Edits to a nanobody against a Spirochaetaceae heavy-metal-associated domain

The target was a heavy-metal-associated domain-containing protein from a Spirochaetaceae bacterium.

Target sequence: MEKTLLDMQGGTCTSCSIAIEHFAKRLKGISFVEVDRGKSRIYLEHDGDQANVDKVIEMVQRIGYDAWPAKQAEADQAAPASD

Starting nanobody (VHH), numbered sequentially like the target: QVQLQESGGGLVQAGGSLRLSCAASGTTFPADYEGWYRQAPGKQREWVAGIFMGVIPIYADFVKGRFTISRDNAKNTVFLQMNSLKPEDTAVYYCNRYDLDDDDDENPWGKGTQVTVSS

Modelled complex:
């Protein structure tokens, strides 16, 4: 299981966050997704297939926003508390 | 191959309404994401509205409240209802789609449909 954190520009609305999370959850290789609007970040847990991460980035770009990878050390620290 | 055809544009006075259609051929399935974009002369193409899985609409800030995106699954067609049109809405409007299974990131932009709003 791999962890990826994306920095994001845009995506401040609740509907946008819900849409991004809903889209990413449909990717079979993504097991967890969380959009943090306050920090403008997208947190992903996945099977290591970069194509799925790239699809999330592309989808964010298609709705007029942008996203790009943060450092791996930040992704490991960004893992959400267990809920 | 999936092809998209935009229609429903025209000339309208400010304050008027138009309904744009985006018909998909070459598939019977809705896309995971379908979106409307516009490009005015001398400007970059900009995102207008989108709909996720046919059910979750999102809108750019500048069109919120005036436009409504929707989908007719039986016709495999996405609509953009445009109300309270302003001269700055004048542009060629394009639709596009994005599927999880489609590795082809090159759907050529079609001709679009011209919307002209006179003052």
């Amino acid at each position: 299981m791999e962890k990826t954190l994306l920095d994001m520009q845009g995506g401040t609305c609740t509907s946008c966050s819900i849409a991004i999370e809903h889209f990413a959850k449909r990717l079979k290789g993504i097991s967890f997704v969380e959009v943090d609007r306050g920090k403008s970040r997208i947190y992903l847990e996945h099977d290591g297939d970069q194509a799925n991460v790239d699809k999330v980035i592309e989808m964010v770009q298609r709705i007029g926003y942008d996203a790009w990878p943060a450092k791996q050390a930040e992704a490991d620290q960004a893992a959400p508390a267990s809920d | 191959q999936v092809q998209l055809q935009e229609s429903g544009g025209g000339l309208v006075q400010a304050g008027g309404s138009l309904r744009l259609s985006c018909a998909a051929s070459g598939t019977t399935f809705p896309a995971d994401y379908e979106g409307w974009y516009r490009q005015a002369p001398g400007k970059q193409r900009e995102w207008v509205a989108g709909i996720f899985m046919g059910v979750i609409p999102i809108y750019a800030d500048f069109v919120k409240g005036r436009f409504t995106i929707s989908r007719d699954n039986a016709k495999n067609t996405v609509f953009l209802q445009m109300n309270s049109l302003k001269p700055e809405d004048t542009a060629v409007y394009y639709c596009n789609r994005y599927d999880l299974d489609d590795d082809d990131d090159e759907n050529p932009w079609g001709k679009g449909t011209q919307v002209t709003v006179s003052s």

All structures and binding outcomes described here were computed predictions, not measurements.

The starting nanobody was the first template, meaning the best design so far, against which each mutant was compared. The edit N107Q lengthened a CDR3 side chain that had no stable contact with the target. It was predicted to leave binding about the same, and the template was kept. Q107 also found no lasting partner. Elsewhere, binder E106 came near the like-charged target E58, and binder N96 lost its hydrogen bond to target R62, with little apparent net cost.

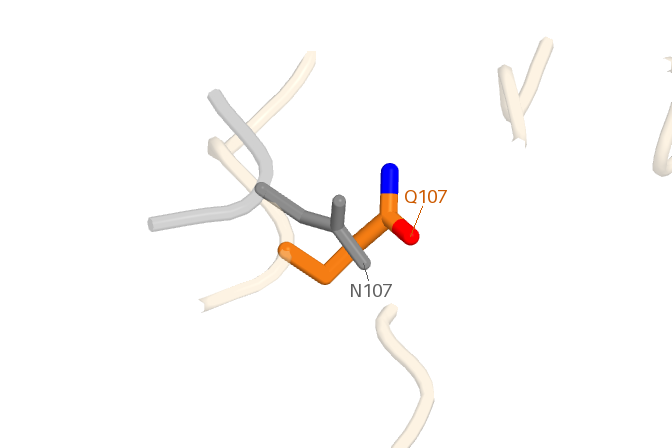
Close-up of N107Q, with no target residue near enough to be drawn; in close-ups the old side chain is gray, the new one orange and target residues blue. Here and below, any dashes link polar atoms that lie close in one sampled model; only those that persist from model to model count as bonds in the text.

Y98H replaced a CDR3 tyrosine that lay against target F23, E58, M59 and R62 and hydrogen-bonded to E58. In this binder, the edit reduced predicted binding and was not kept. The mutant could not be placed on the target with confidence, so its contacts were unknown. The smaller, more polar histidine may have been unable to cover the same surface.

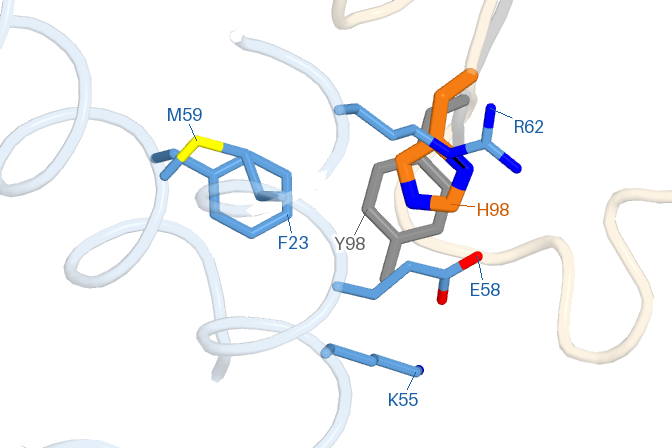
Close-up of Y98H with target F23, K55, E58, M59 and R62.

R97K exchanged one positive side chain for another at a CDR3 position that only grazed target R62. When assessed, the mutant was predicted to perform like the template, which stayed in place. K97 had the same marginal contact, suggesting that the interface depended little on which of the two was present.

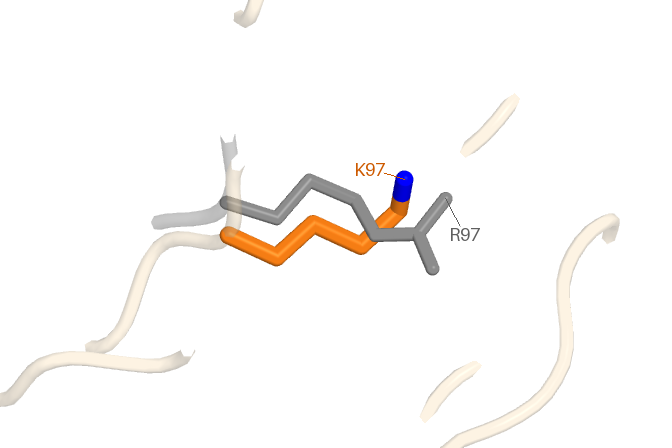
Close-up of R97K, with no target residue near enough to be drawn.

Y33K altered a CDR1 tyrosine that rested on target I63. Its predicted effect was to reduce binding sharply, and it was discarded. No reliable model of the complex emerged. A flexible, charged lysine was probably a poor substitute for a ring covering a hydrophobic side chain.

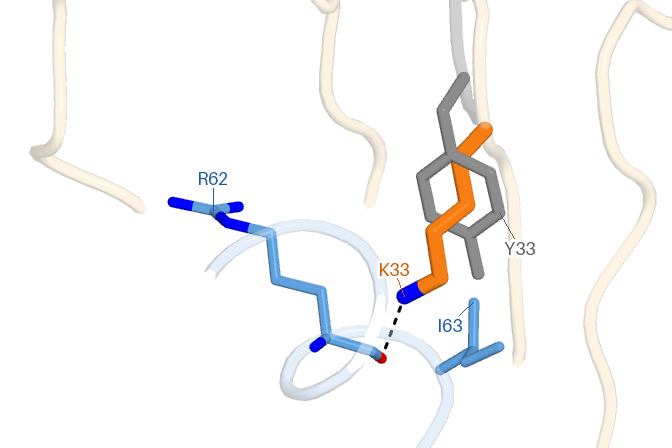
Close-up of Y33K with target R62 and I63.

L100H changed a CDR3 leucine that touched target F23, R26 and L27 and made a backbone hydrogen bond with target K55. The variant was predicted to gain affinity and became the template. H100 kept all the same partners, so the contacts alone did not explain the gain. A flat, partly polar ring may have suited a site bordered by both an aromatic ring and an arginine.

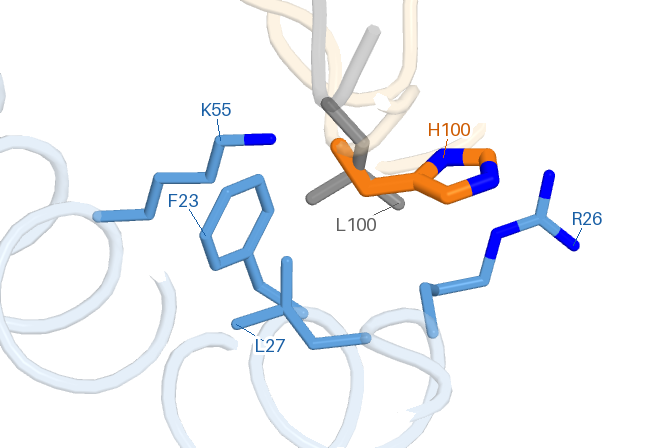
Close-up of L100H with target F23, R26, L27 and K55.

On the L100H template, I58F enlarged a CDR2 residue that contacted target S15, C16 and I63. The edit worsened predicted binding and was dropped. F58 touched C16, A19 and I63 but no longer S15, while binder F52 left target I63 and met target H22. Binder D32 and H100 made additional contacts with target R26, evidently without compensating. The ring may have been too bulky, disturbing the neighboring F52.

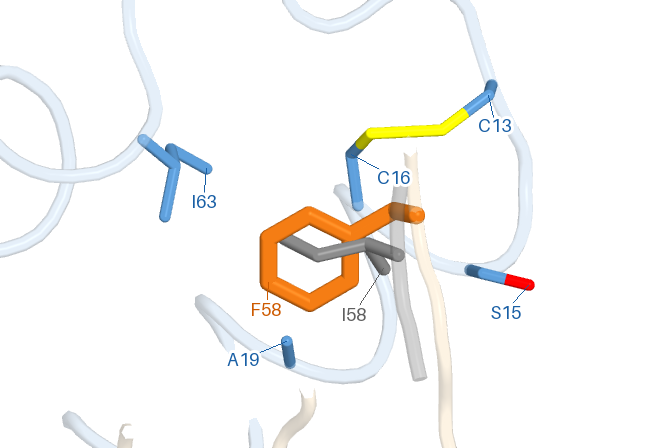
Close-up of I58F with target C13, S15, C16, A19 and I63.

D32E added one carbon to a CDR1 aspartate that touched target F23 and formed a salt bridge with target R26. In this binder, it lowered predicted binding and was not adopted. E32 kept the salt bridge and lay along R26 but lost F23. Binder Y37 no longer leaned on target R62, and binder N96 lost its hydrogen bond to that residue. Preserving the charge was not enough, perhaps because the longer side chain shifted how the nanobody sat.

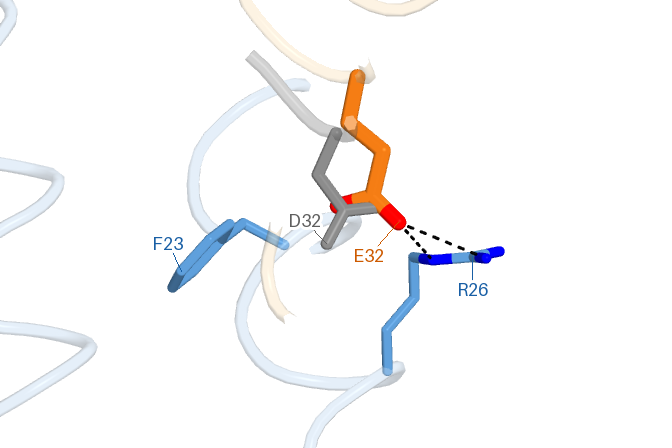
Close-up of D32E with target F23 and R26.

Y33I placed a branched aliphatic residue where the tyrosine, in the current template, touched target M59 and I63. The mutant was predicted to underperform the template by a wide margin and was set aside. I33 still reached both residues, but binder F52 moved from target I63 toward H22, and binder I58 lost target S15. Hydrophobicity alone seemed insufficient here, and the tyrosine's shape may have helped to position nearby CDR2 residues.

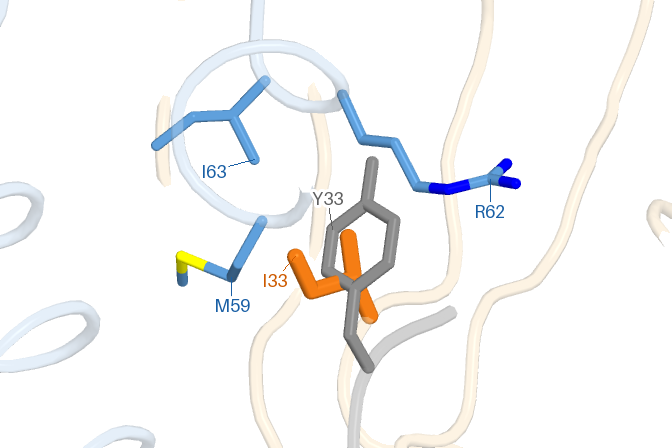
Close-up of Y33I with target M59, R62 and I63.

F52E put a charge in place of a CDR2 ring that sat against target A19, M59 and I63. The predicted effect was a large loss of binding, and the template was unchanged. E52 touched A19, H22 and M59, hydrogen-bonded to H22 and formed a salt bridge with target R26, but lost I63. Binder R97 gained a backbone hydrogen bond with target R62, whereas binder Y37 and H100 lost close contact with target R62 and R26, respectively. The new polar bonds probably could not repay the cost of removing a ring and burying a carboxylate on a nonpolar patch.

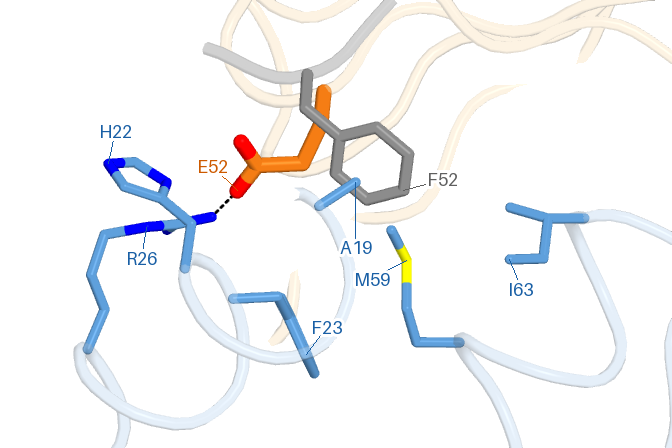
Close-up of F52E with target A19, H22, F23, R26, M59 and I63.

D104K reversed the charge of a CDR3 residue with no persistent target contact. The variant was expected to keep about the template's affinity and was not carried forward. K104 lay against target E58 and made a backbone hydrogen bond with target R62, while binder H100 lost target F23. These changes may have canceled out, or contacts from this peripheral part of the loop may have been worth little.

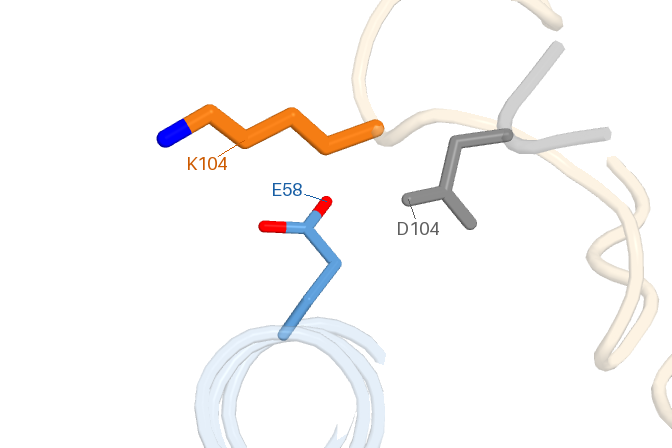
Close-up of D104K with target E58, the old binder laid onto the new pose.

M53H changed a CDR2 methionine that lay across target H22 and R26. The edit weakened predicted binding and was not retained. H53 touched and hydrogen-bonded to both residues, and binder I56 gained target A19. However, the salt bridge from binder D32 to R26 disappeared, as did the close contacts of binder H100 with R26 and binder Y37 with target R62. The histidine may have drawn R26 away from its existing partners.

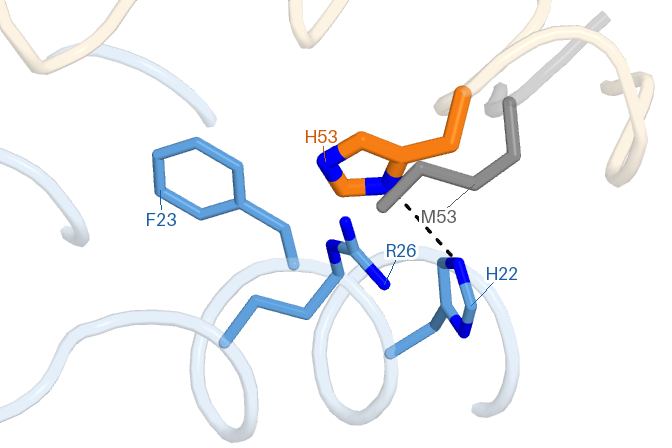
Close-up of M53H with target H22, F23 and R26.

I58L moved the branch point of the CDR2 side chain that met target S15, C16 and I63. In this binder, it did not appreciably alter predicted binding, and isoleucine was kept. L58 held S15 and C16 but not I63, while binder I56 gained target A19 and binder H100 lost target F23. An aliphatic residue of similar size appeared adequate, even without reaching I63.

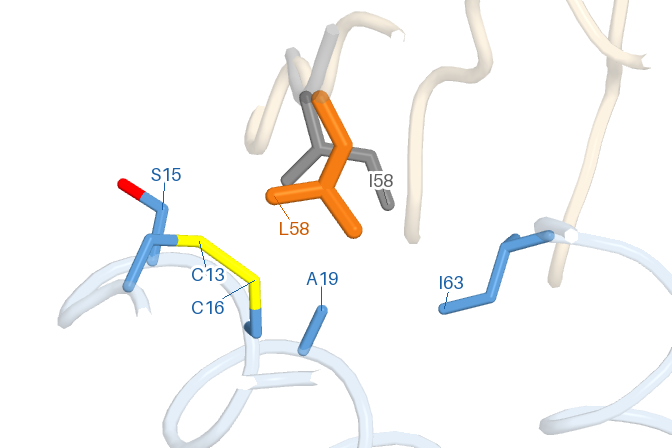
Close-up of I58L with target C13, S15, C16, A19 and I63.

M53F substituted a phenyl ring for the methionine beside target H22 and R26. When assessed, the mutant was predicted to outperform the template and replaced it, carrying both L100H and M53F forward. F53 kept H22 and R26 and added target F23, and binder framework residue W47 gained target Y65. Given the result with histidine, a ring alone was not sufficient. The benefit probably came from a broad nonpolar face that covered this helix without competing for hydrogen bonds to R26.

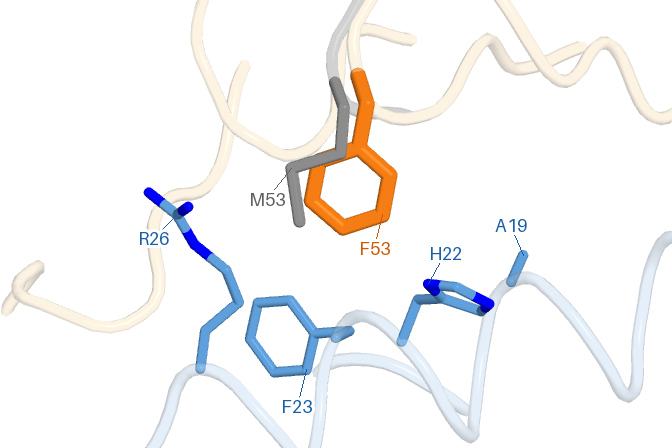
Close-up of M53F with target A19, H22, F23 and R26.

N107Q was tried again on this template, in which the asparagine just brushed target R62. Its predicted effect was to leave binding much as it was, and it was not adopted. Q107 had no stable contact, and binder D104 was no longer near the like-charged target E58. As before, the position seemed to contribute little.

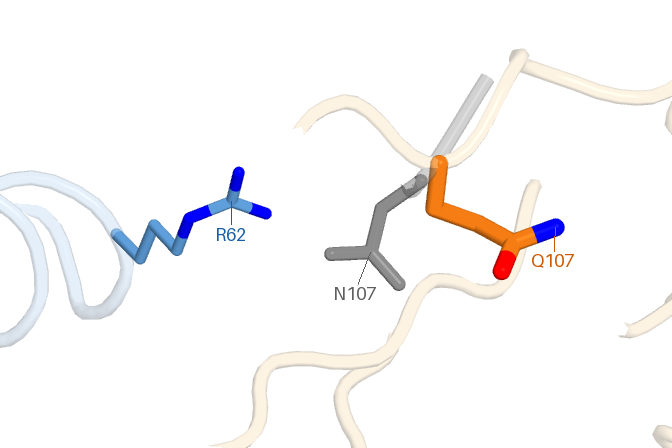
Close-up of N107Q with target R62.

H100M replaced the CDR3 histidine that touched target F23, R26 and L27 and made the backbone hydrogen bond with target K55. The variant was predicted to lose much of its affinity and was rejected. M100 retained all of these contacts, and the only loss was between binder D32 and target F23, which hardly explained so large a drop. Since histidine had also surpassed leucine, the site may have preferred a rigid, partly polar ring to a nonpolar chain.

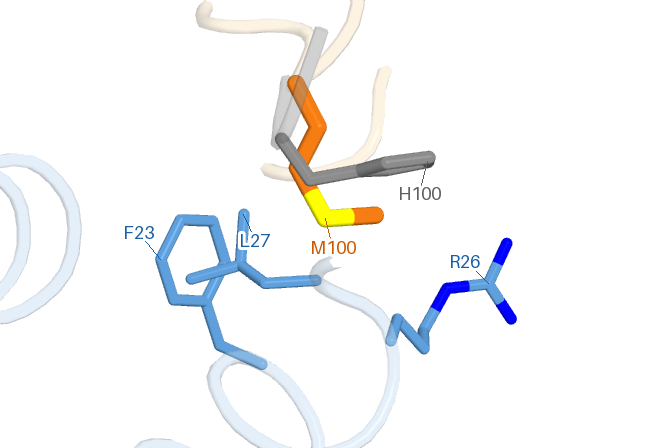
Close-up of H100M with target F23, R26 and L27.

Y33W enlarged the CDR1 ring, which in this template rested on target I63. The edit greatly worsened predicted binding and was not kept. W33 reached target M59, R62 and I63, while binder W47 lost target Y65. The wider contact brought no benefit, possibly because the indole was too large for the space. Together with the lysine and isoleucine mutants, this suggested a need for the particular size and shape of tyrosine, and perhaps its hydroxyl.

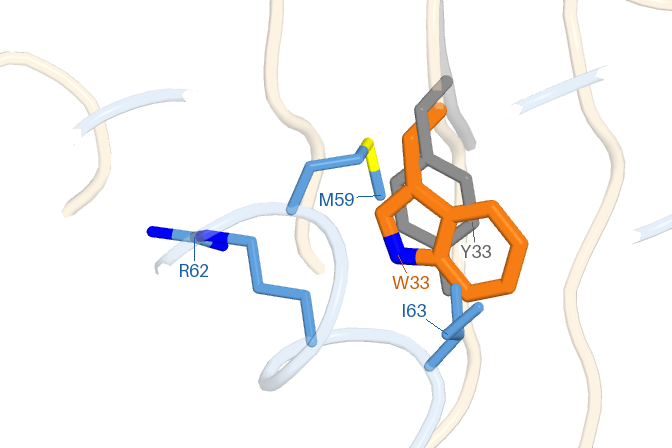
Close-up of Y33W with target M59, R62 and I63.

I58V removed one carbon from the CDR2 residue touching target S15, C16 and I63. In this binder, it left predicted binding essentially unchanged, so the template stood. Like leucine, V58 kept S15 and C16 and gave up I63. The position thus seemed to accept any of the three branched aliphatic residues more readily than phenylalanine.

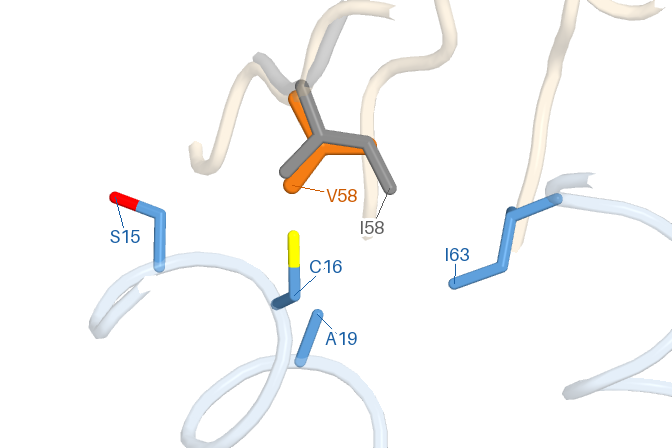
Close-up of I58V with target S15, C16, A19 and I63.

N96Y replaced the CDR3 asparagine that hydrogen-bonded to target R62. The mutant was predicted to perform like the template and did not displace it. Y96 lay against R62 in place of the hydrogen bond, while binder Y98 lost target E58 and R62. Target F23 gained contact with binder F52 and lost it with binder D32. The new ring may simply have taken over part of the role of Y98.

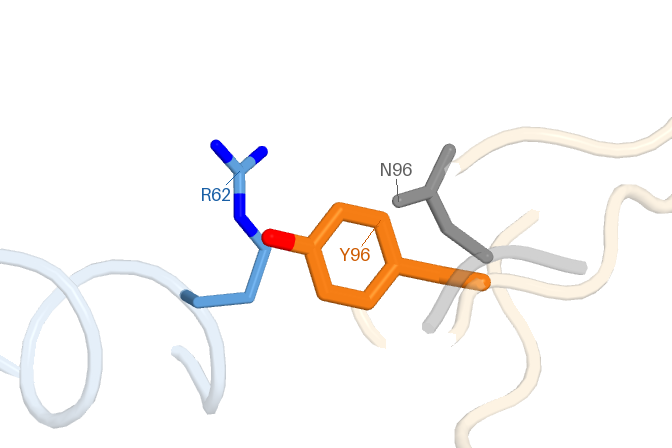
Close-up of N96Y with target R62.

The best design overall carried L100H and M53F. It was predicted to bind far better than the starting nanobody, although its modeled interface was only moderately confident.

Final sequence: QVQLQESGGGLVQAGGSLRLSCAASGTTFPADYEGWYRQAPGKQREWVAGIFFGVIPIYADFVKGRFTISRDNAKNTVFLQMNSLKPEDTAVYYCNRYDHDDDDDENPWGKGTQVTVSS

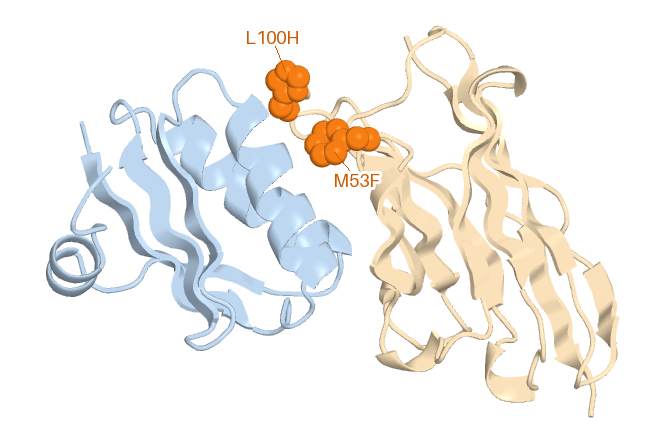
The final complex, with the target in pale blue, the binder in pale orange and the side chains that differ from the start as orange spheres.

Overall, the predictions favored well-fitted rings over the target's helical surface. Binder Y33 and F52 covered the hydrophobic patch around target I63, with F52 extending to A19 and M59, and binder Y98 spanned target F23, E58, M59 and R62. Around target F23 and R26, the preferred binder residues were a nonpolar phenylalanine at 53, a histidine at 100 and a short acidic aspartate at 32 for the salt bridge. Binder position 58 suited a modest aliphatic side chain against target S15 and C16. Framework Y37 and W47 contacted target R62 through Y65 but were not varied, and the edits tried at binder positions 96, 97, 104 and 107 made little difference.

The predictions disfavored a charged residue at binder position 33 or 52, a larger ring at 33, an aromatic at 58, aliphatic replacements at 33 or 100, histidine at 53 or 98, and a longer acid at 32. Extra hydrogen bonds or salt bridges were not favored when they came at the expense of nonpolar contact or of the existing partners of target R26.